Designing a minibinder against a PaREP1 domain protein

Let's begin with a phenylalanine. It sits on a helix of our target, a PaREP1 domain containing protein, offering an oily ring amid a run of acidic side chains.

Here is the target: MEGRVDIYLSDAEEFLNEAIEEFNNGVKSGDQLKIRDAAEKAWNAVVQATNALIFAFMKKVPASHWERRRLLRELELANQVIAQLGFRDRYSARERNFHELVFYEGIVDINDIKVELDKVRRYINDVKNVIQVISH

And here is the starting minibinder, 64 residues long: MTREEKIQLFKDLEKAGMAVYKATQGLHAEFAGDEELEKPLLRAYNRAKATQKFGFKQAMKLLQ

A model of the two together, with the target as the first chain:
């Protein structure tokens, strides 16, 4: 049912809101573990937004980050609007910058993380707009 | 219980919800379209997210 797209998008929004709240609390309290946890939530937001995009256009549920990247490539090859928005490169960059660098490596640069969180917001908004306008 | 202990219990609840969420994500992908399992797995997925969200929100509420 179309409800699954709504579920994935709702989860993405909730994870991002949690990430922003937890990040702000971590910065204020000087708690780097909260900042790293916030980064993982921001990454989960991207993952769920990507699941929504893939399901809306392909009716597939990817099981791995590799499969999500592969399916994003397929979507970009099939749809020029999706290709112009560059979701696959943006997904890979968020994986590197949140999941790998902040969460696993513990490399915390507060100003960089603020910029990266804004990129997640834009990613989710672009996914929502594409689904609303050209998905059936 | 102290305020800090209550916060930690809600964070533990959030972690438990997240663990179930991740587990059902793999099963949800494997059994997508399965007439018997798809809806129960989607329900489990949704309940896990609600548990994760509840734990997170209560912990943050206590932190102010």
């Amino acid at each position: 049912m179309e409800g699954r797209v709504d579920i994935y998008l709702s989860d993405a929004e909730e994870f991002l809101n949690e990430a922003i709240e937890e990040f702000n609390n971590g910065v204020k309290s000087g708690d780097q573990l909260k900042i790293r946890d916030a980064a993982e939530k921001a990454w989960n937001a991207v993952v769920q937004a990507t699941n929504a995009l893939i399901f809306a256009f392909m009716k597939k549920v990817p099981a791995s980050h590799w499969e999500r990247r592969r399916l994003l490539r397929e979507l970009e090859l099939a749809n020029q609007v999706i290709a112009q928005l560059g979701f696959r490169d943006r997904y890979s960059a968020r994986e590197r910058n949140f999941h790998e660098l902040v969460f696993y490596e513990g490399i915390v640069d507060i100003n960089d993380i603020k910029v990266e969180l804004d990129k997640v917001r834009r990613y989710i908004n672009d996914v929502k707009n594409v689904i609303q306008v050209i998905s059936h | 219980m102290t305020r800090e202990e209550k916060i930690q219990l809600f964070k533990d609840l959030e972690k438990a919800g997240m663990a179930v969420y991740k587990a059902t994500q793999g099963l949800h992908a494997e059994f997508a379209g399965d007439e018997e399992l798809e809806k129960p797995l989607l329900r489990a997925y949704n309940r896990a997210k609600a548990t994760q969200k509840f734990g997170f929100k209560q912990a943050m509420k206590l932190l102010q």

That ring is the target's Phe15, and its acidic neighbours are Asp11, Glu14, Glu18, Glu21 and Glu22. Toward one end of the site lie the target's Arg4, Ile7 and Tyr8, and a loop carrying Val61. The binder lays two helices across this surface.

Every structure here is computed, and every gain or loss in binding is predicted from a modelled interface, not measured. Each trial makes one or two swaps in the best binder so far, which we'll call the parent.

Trial 1. We swap tyrosine 45 to phenylalanine and asparagine 46 to valine, for a large predicted loss. In the parent's second helix, Tyr45 rests on the target's Ile7 and Tyr8 and hydrogen-bonds to its Gln48, while Asn46 grazes that same Ile7. The variant cannot be placed reliably. Losing the hydroxyl may matter, but so may valine, which suits helices poorly.

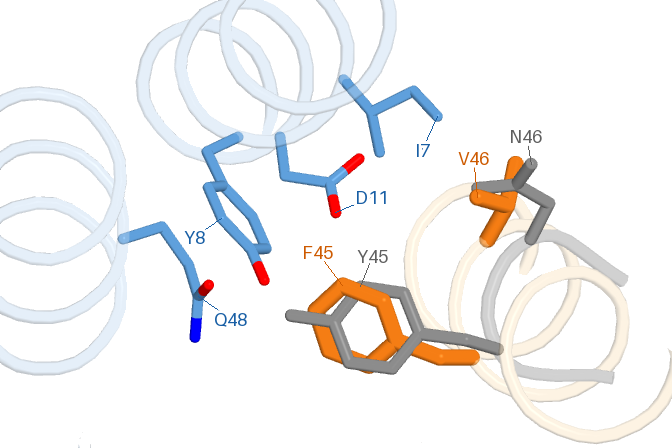
Tyrosine 45 to phenylalanine and asparagine 46 to valine, laid onto the parent's pose, with old side chains gray, new ones orange, and target Ile7, Tyr8, Asp11 and Gln48 blue. The close-ups each come from a single predicted structure, whose polar contacts are dashed; only those that persist from model to model count as bonds in the text.

Trial 2. Changing leucine 42 to methionine and glutamine 52 to valine brings a large predicted loss. Both lie in the second helix. Methionine only brushes the target's Ile7, where leucine sat snugly, and valine cannot make glutamine's hydrogen bond to the target's Glu18. Either could be responsible.

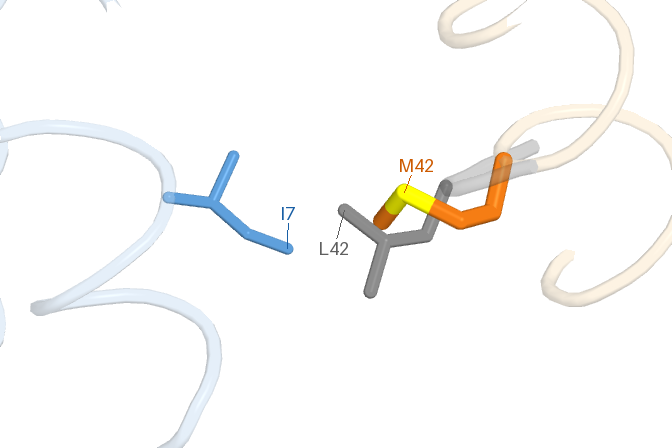
Leucine 42 to methionine, beside target Ile7.

Trial 3. The swap is glutamate 38 to aspartate, and the result is a predicted gain. Both acids reach from the second helix to form a salt bridge with the target's Arg4. Perhaps the shorter one holds it with less flexibility to give up, but the contacts don't explain the gain, and the binder's Tyr21 and His28 even lose some packing. This becomes the parent.

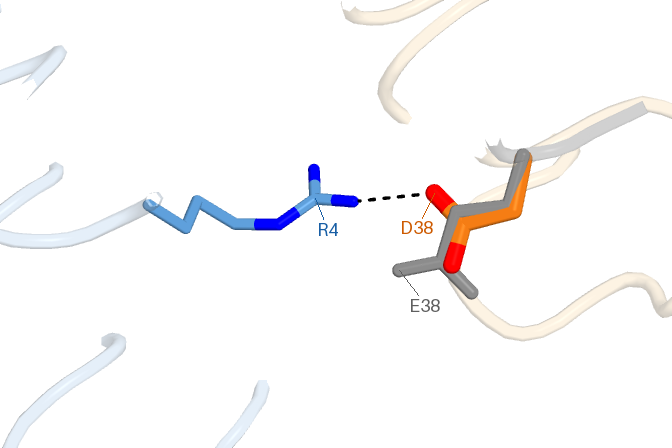
Glutamate 38 to aspartate, beside target Arg4.

Trial 4. Next come glutamate 14 to glutamine and lysine 39 to isoleucine. The predicted loss is large, and no dependable pose emerges. The binder's Glu14, in the first helix, lies near the target's acidic Glu18 and Asp37 but pairs with its Lys41. That bridge may outweigh the repulsion, although the swap at Lys39, which has no regular partner, clouds the reading.

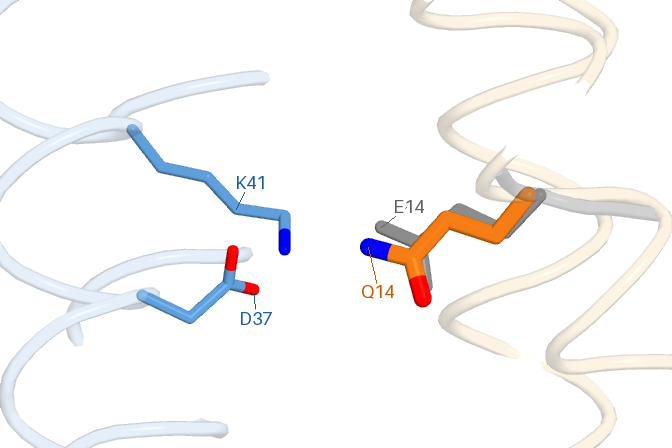
Glutamate 14 to glutamine, overlaid on the parent's pose, with target Asp37 and Lys41.

Trial 5. Alanine 32 to glycine, together with methionine 60 to glycine, gives a large predicted loss. The binder's loop residue Ala32 leans on the target's Val61, and Met60, in the second helix, covers the target's Glu21 and Asn25. Glycine keeps neither contact and may loosen the backbone too. New hydrogen bonds elsewhere don't compensate.

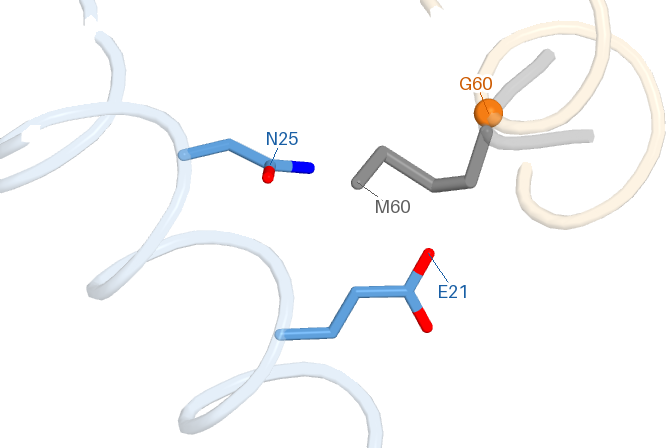
Methionine 60 to glycine, with target Glu21 and Asn25.

Trial 6. We change asparagine 46 to methionine and lysine 49 to glycine, and a large loss is predicted. Asn46 touches the target only lightly, but Lys49, midway along the second helix, lies across the target's Asp11 and Phe15 and forms salt bridges with its Glu14 and Glu18. The variant has no convincing placement. Removing lysine is the natural suspect, though this pair cannot prove it.

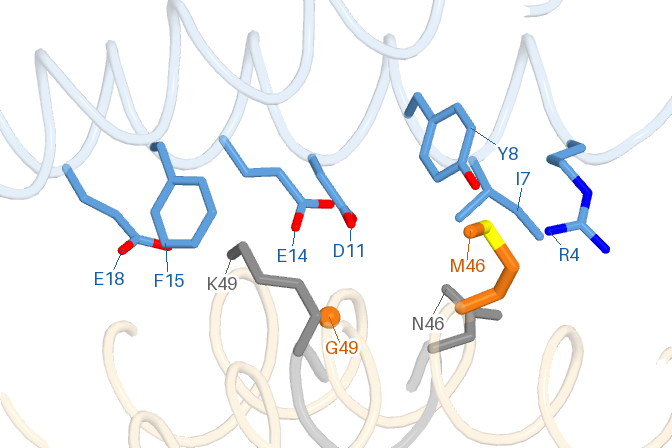
Lysine 49 to glycine and asparagine 46 to methionine on the parent's pose, with target residues including Ile7, Asp11, Glu14, Phe15 and Glu18.

Trial 7. With alanine 29 to valine and glutamine 52 to phenylalanine, we get a large predicted loss. The first helix's Ala29 fits against the target's Val61 and Ala63, where valine may be too bulky. Phenylalanine, meanwhile, cannot hydrogen-bond to the target's Glu18 as glutamine does. Since the new pose is uncertain, both explanations remain inferences.

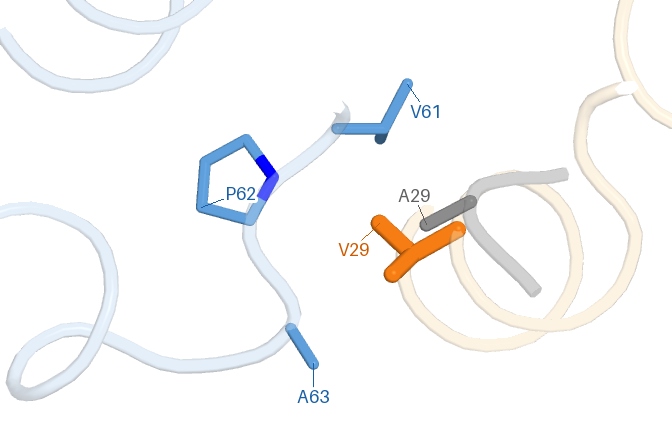
Alanine 29 to valine, with target Val61, Pro62 and Ala63.

Trial 8. Now take leucine 42 to valine and lysine 53 to arginine: a predicted loss. In the second helix, leucine reaches the target's Arg4 and Ile7, whereas the shorter valine holds neither. Arginine still lies against the target's Glu14 but lacks lysine's salt bridge to it. Keeping a charge doesn't guarantee keeping its pairing.

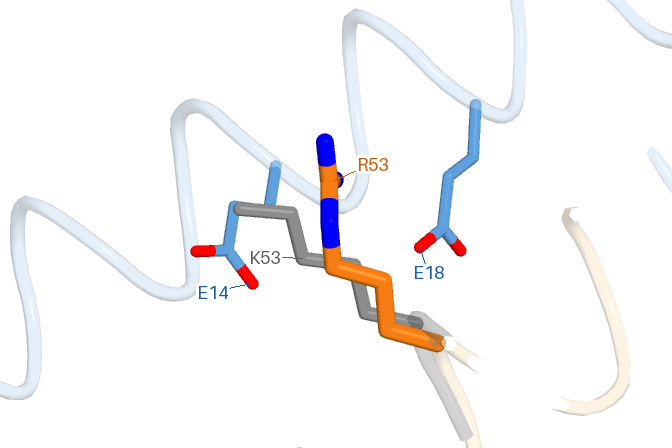
Lysine 53 to arginine, with target Glu14 and Glu18.

Trial 9. On its own, alanine 32 to tyrosine produces a large predicted loss. Alanine's methyl group tucks from the binder's loop against the target's Val61, and with tyrosine there the binder finds no trustworthy fit. Most likely the ring needs more room than these facing loops allow.

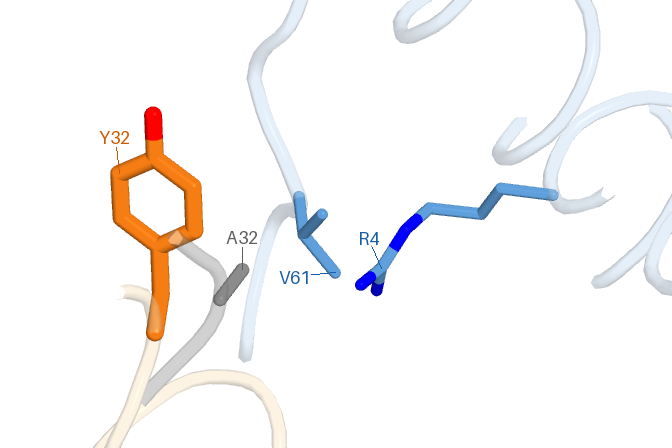
Alanine 32 to tyrosine, laid onto the parent's pose, with target Arg4 and Val61.

Trial 10. Here we pair methionine 18 to phenylalanine with lysine 39 to isoleucine, and the predicted loss is large. On the first helix, the new ring keeps methionine's contact with the target's Phe15 and adds one with its Asn44. Position 39 stays out of steady contact, so the contacts don't account for this. Isoleucine 39 also appears in trial 4, and we cannot assume it is harmless.

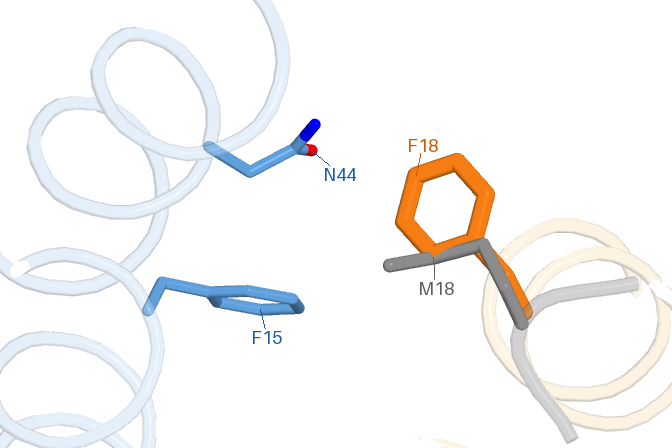
Methionine 18 to phenylalanine, with target Phe15 and Asn44.

Trial 11. Swapping histidine 28 to isoleucine and leucine 63 to alanine yields a predicted gain. In the first helix, histidine packs against and hydrogen-bonds to the target's Tyr8, while isoleucine just skims the target's Arg4, Tyr8 and Val61. Near the binder's end, alanine gives up leucine's faint contacts. Elsewhere, the target's Gln48 picks up packing from the binder's Tyr21 and a hydrogen bond from the binder's Gln25, so the helix may settle better. Both swaps carry forward.

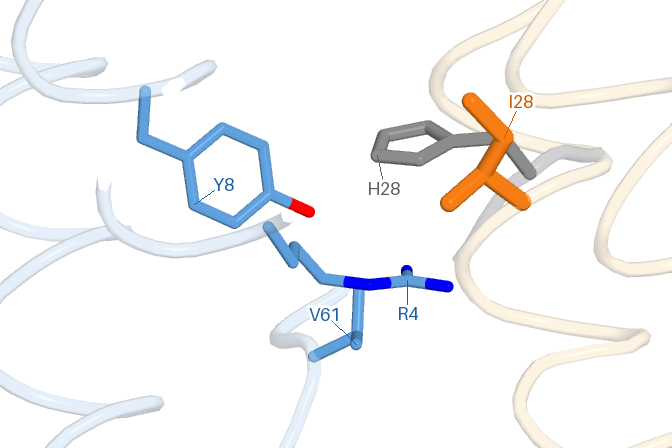
Histidine 28 to isoleucine, with target Arg4, Tyr8 and Val61.

Trial 12. Aspartate 38 to arginine leads to a large predicted loss. The parent's salt bridge to the target's Arg4 becomes impossible, and the binder's position is left unresolved. Both acids tried here make that bridge, which suggests that setting one positive charge against another is the trouble.

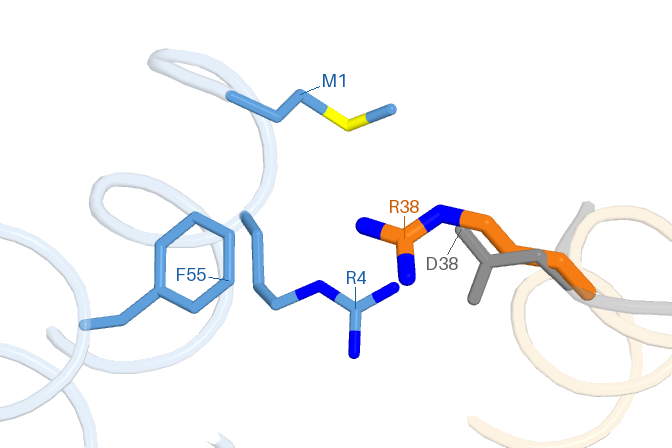
Aspartate 38 to arginine on the parent's pose, with target Met1, Arg4 and Phe55.

Trial 13. The swaps are methionine 18 to arginine and glutamine 25 to leucine, and they bring a large predicted loss. Both are in the first helix. One puts a charge where methionine meets the target's Phe15, and the other removes the amide that bonds to the target's Gln48. Either mismatch could explain why no reliable complex appears.

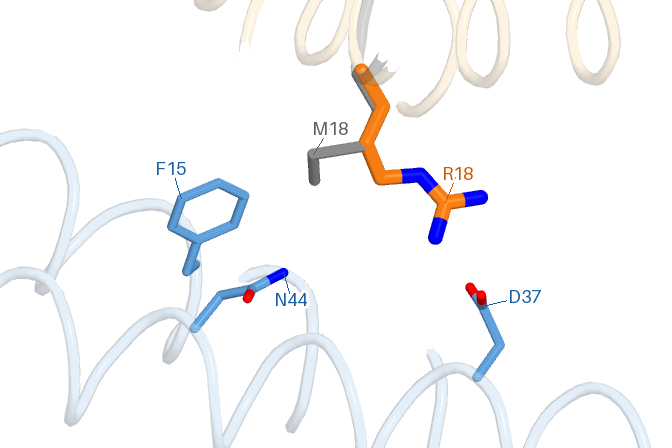
Methionine 18 to arginine, overlaid on the parent's pose, with target Phe15, Asp37 and Asn44.

Trial 14. For lysine 11 to asparagine with tyrosine 21 to isoleucine, the prediction is a large loss. The first helix gives up Lys11's salt bridge to the target's Glu22. It also gives up Tyr21, which hydrogen-bonds to the target's Asp11 and Gln48 and packs against both, as well as its Phe15. Isoleucine merely grazes that ring. Tyrosine looks the greater sacrifice, but it isn't tested alone.

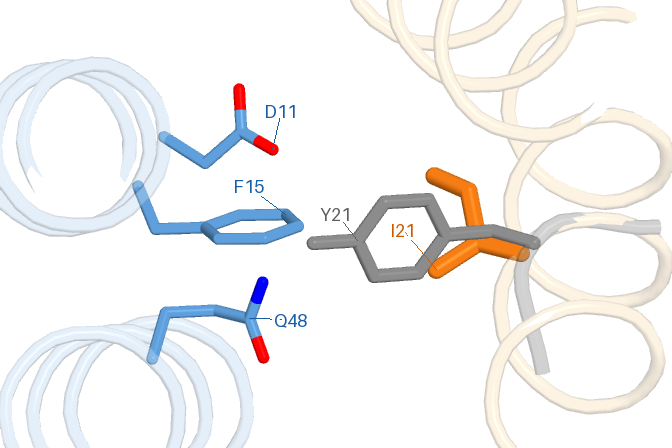
Tyrosine 21 to isoleucine, with target Asp11, Phe15 and Gln48.

Trial 15. We swap asparagine 46 to glutamine and alanine 63 to leucine, for a predicted gain. Glutamine rests on the target's Ile7, as asparagine does, and the restored leucine lightly touches the target's Asn25 and Lys34. The binder's Leu42 gains packing against the target's Arg4, while the binder's Lys22 and Gln25 lose polar contacts. That mixed exchange gives no clear cause. Both swaps enter the parent.

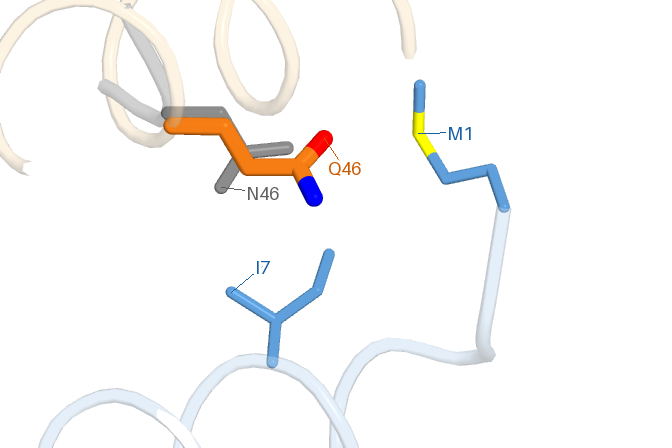
Asparagine 46 to glutamine, with target Met1 and Ile7.

Trial 16. Glutamate 14 to aspartate, alongside glutamine 46 to methionine, results in a large predicted loss. The variant's placement is too uncertain to read. A shorter acid may fail to reach the target's Lys41, or methionine may be a poor substitute for the amide beside the target's Ile7.

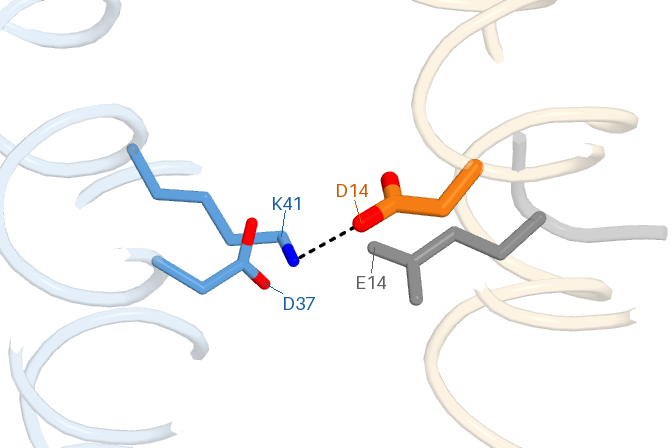
Glutamate 14 to aspartate, with target Asp37 and Lys41.

Trial 17. Only one swap is made, glutamine 46 to leucine, and the predicted loss is large. You might expect leucine to suit the target's Ile7, glutamine's packing partner, yet no credible pose results. Every variant with valine, methionine or leucine here fares badly, suggesting a preference for a polar amide that the contacts don't explain.

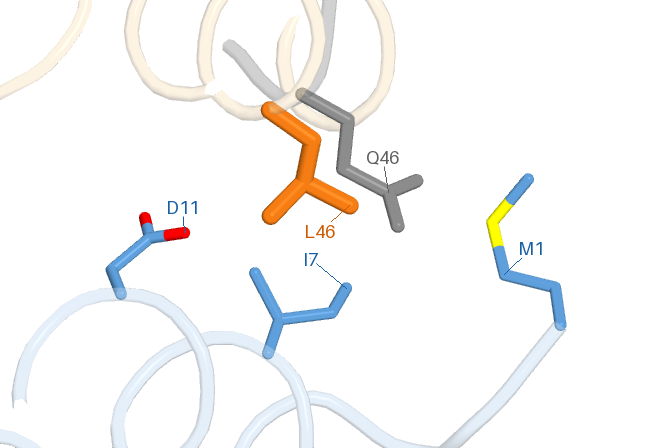
Glutamine 46 to leucine on the parent's pose, with target Met1, Ile7 and Asp11.

Trial 18. Changing lysine 49 to asparagine and phenylalanine 56 to tyrosine gives a large predicted loss, with no settled pose. Asparagine has neither lysine's reach nor its charge. Farther along the second helix, Phe56 nestles among the target's Glu18, Glu21, Glu22 and Lys41, where an added hydroxyl might not fit. We cannot separate the two effects.

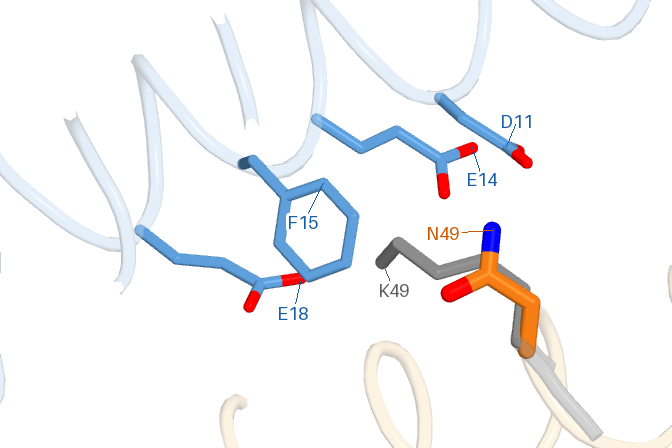
Lysine 49 to asparagine, laid onto the parent's pose, with target Asp11, Glu14, Phe15 and Glu18.

Trial 19. Lysine 49 to leucine, by itself, brings a large predicted loss. Leucine preserves the packing against the target's Asp11 and Phe15, but the salt bridges to its Glu14 and Glu18 vanish. The target's Asp11 also changes partners, from the binder's Tyr21 to its Tyr45. Packing alone seems insufficient here, and a need for positive charge fits the glycine and asparagine variants too.

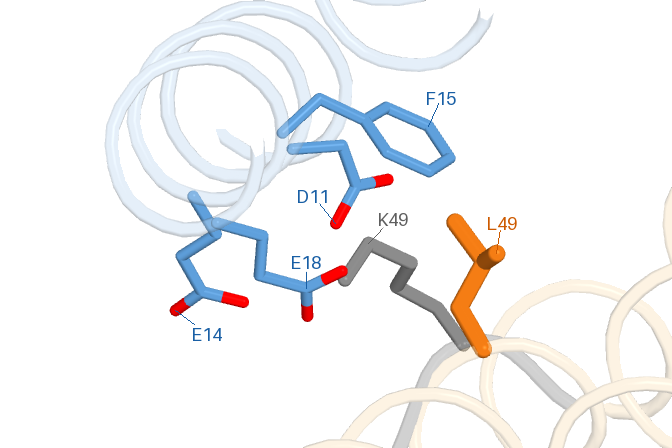
Lysine 49 to leucine, with target Asp11, Glu14, Phe15 and Glu18.

So the best design is the one from trial 15, a large predicted gain over the start, with a confidently modelled interface. It carries histidine 28 to isoleucine, glutamate 38 to aspartate and asparagine 46 to glutamine, while position 63 is back to leucine.

Here is its sequence: MTREEKIQLFKDLEKAGMAVYKATQGLIAEFAGDEELDKPLLRAYQRAKATQKFGFKQAMKLLQ

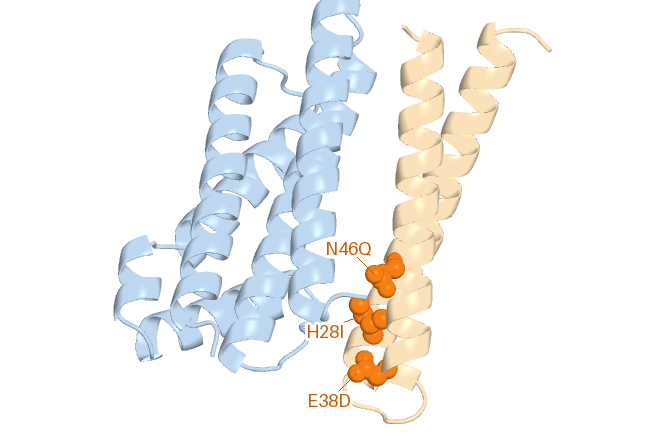
The whole final complex, with the target pale blue, the binder pale orange, and side chains that differ from the start as orange spheres.

What, then, does this target want? The predictions most clearly favor matched charges: lysine at binder position 49, crossing the target's Phe15 to reach its Glu14 and Glu18, and an acid at 38, preferably aspartate, facing the target's Arg4. Single swaps also favor alanine over a bulky ring at 32, and glutamine over leucine at 46.

The remaining advice rests on paired swaps, so hold it more loosely. On the binder's first helix, the predictions favor Glu14 for its salt bridge, Met18 and Tyr21 around the target's phenylalanine, Ile28, and a small Ala29 against the target's loop. On the second, they favor Leu42, Phe56 and Met60 for packing, Tyr45 and Gln52 for hydrogen bonds, and Lys53 for the acidic stretch.

They argue against reversing or removing paired charges, cutting contact residues down to glycine, and crowding the target's Val61. And be wary of trading a hydrogen-bonding or salt-bridging side chain for an oily one, because in these models residues such as the binder's Tyr21 and Lys49 pack and make polar contacts at the same time.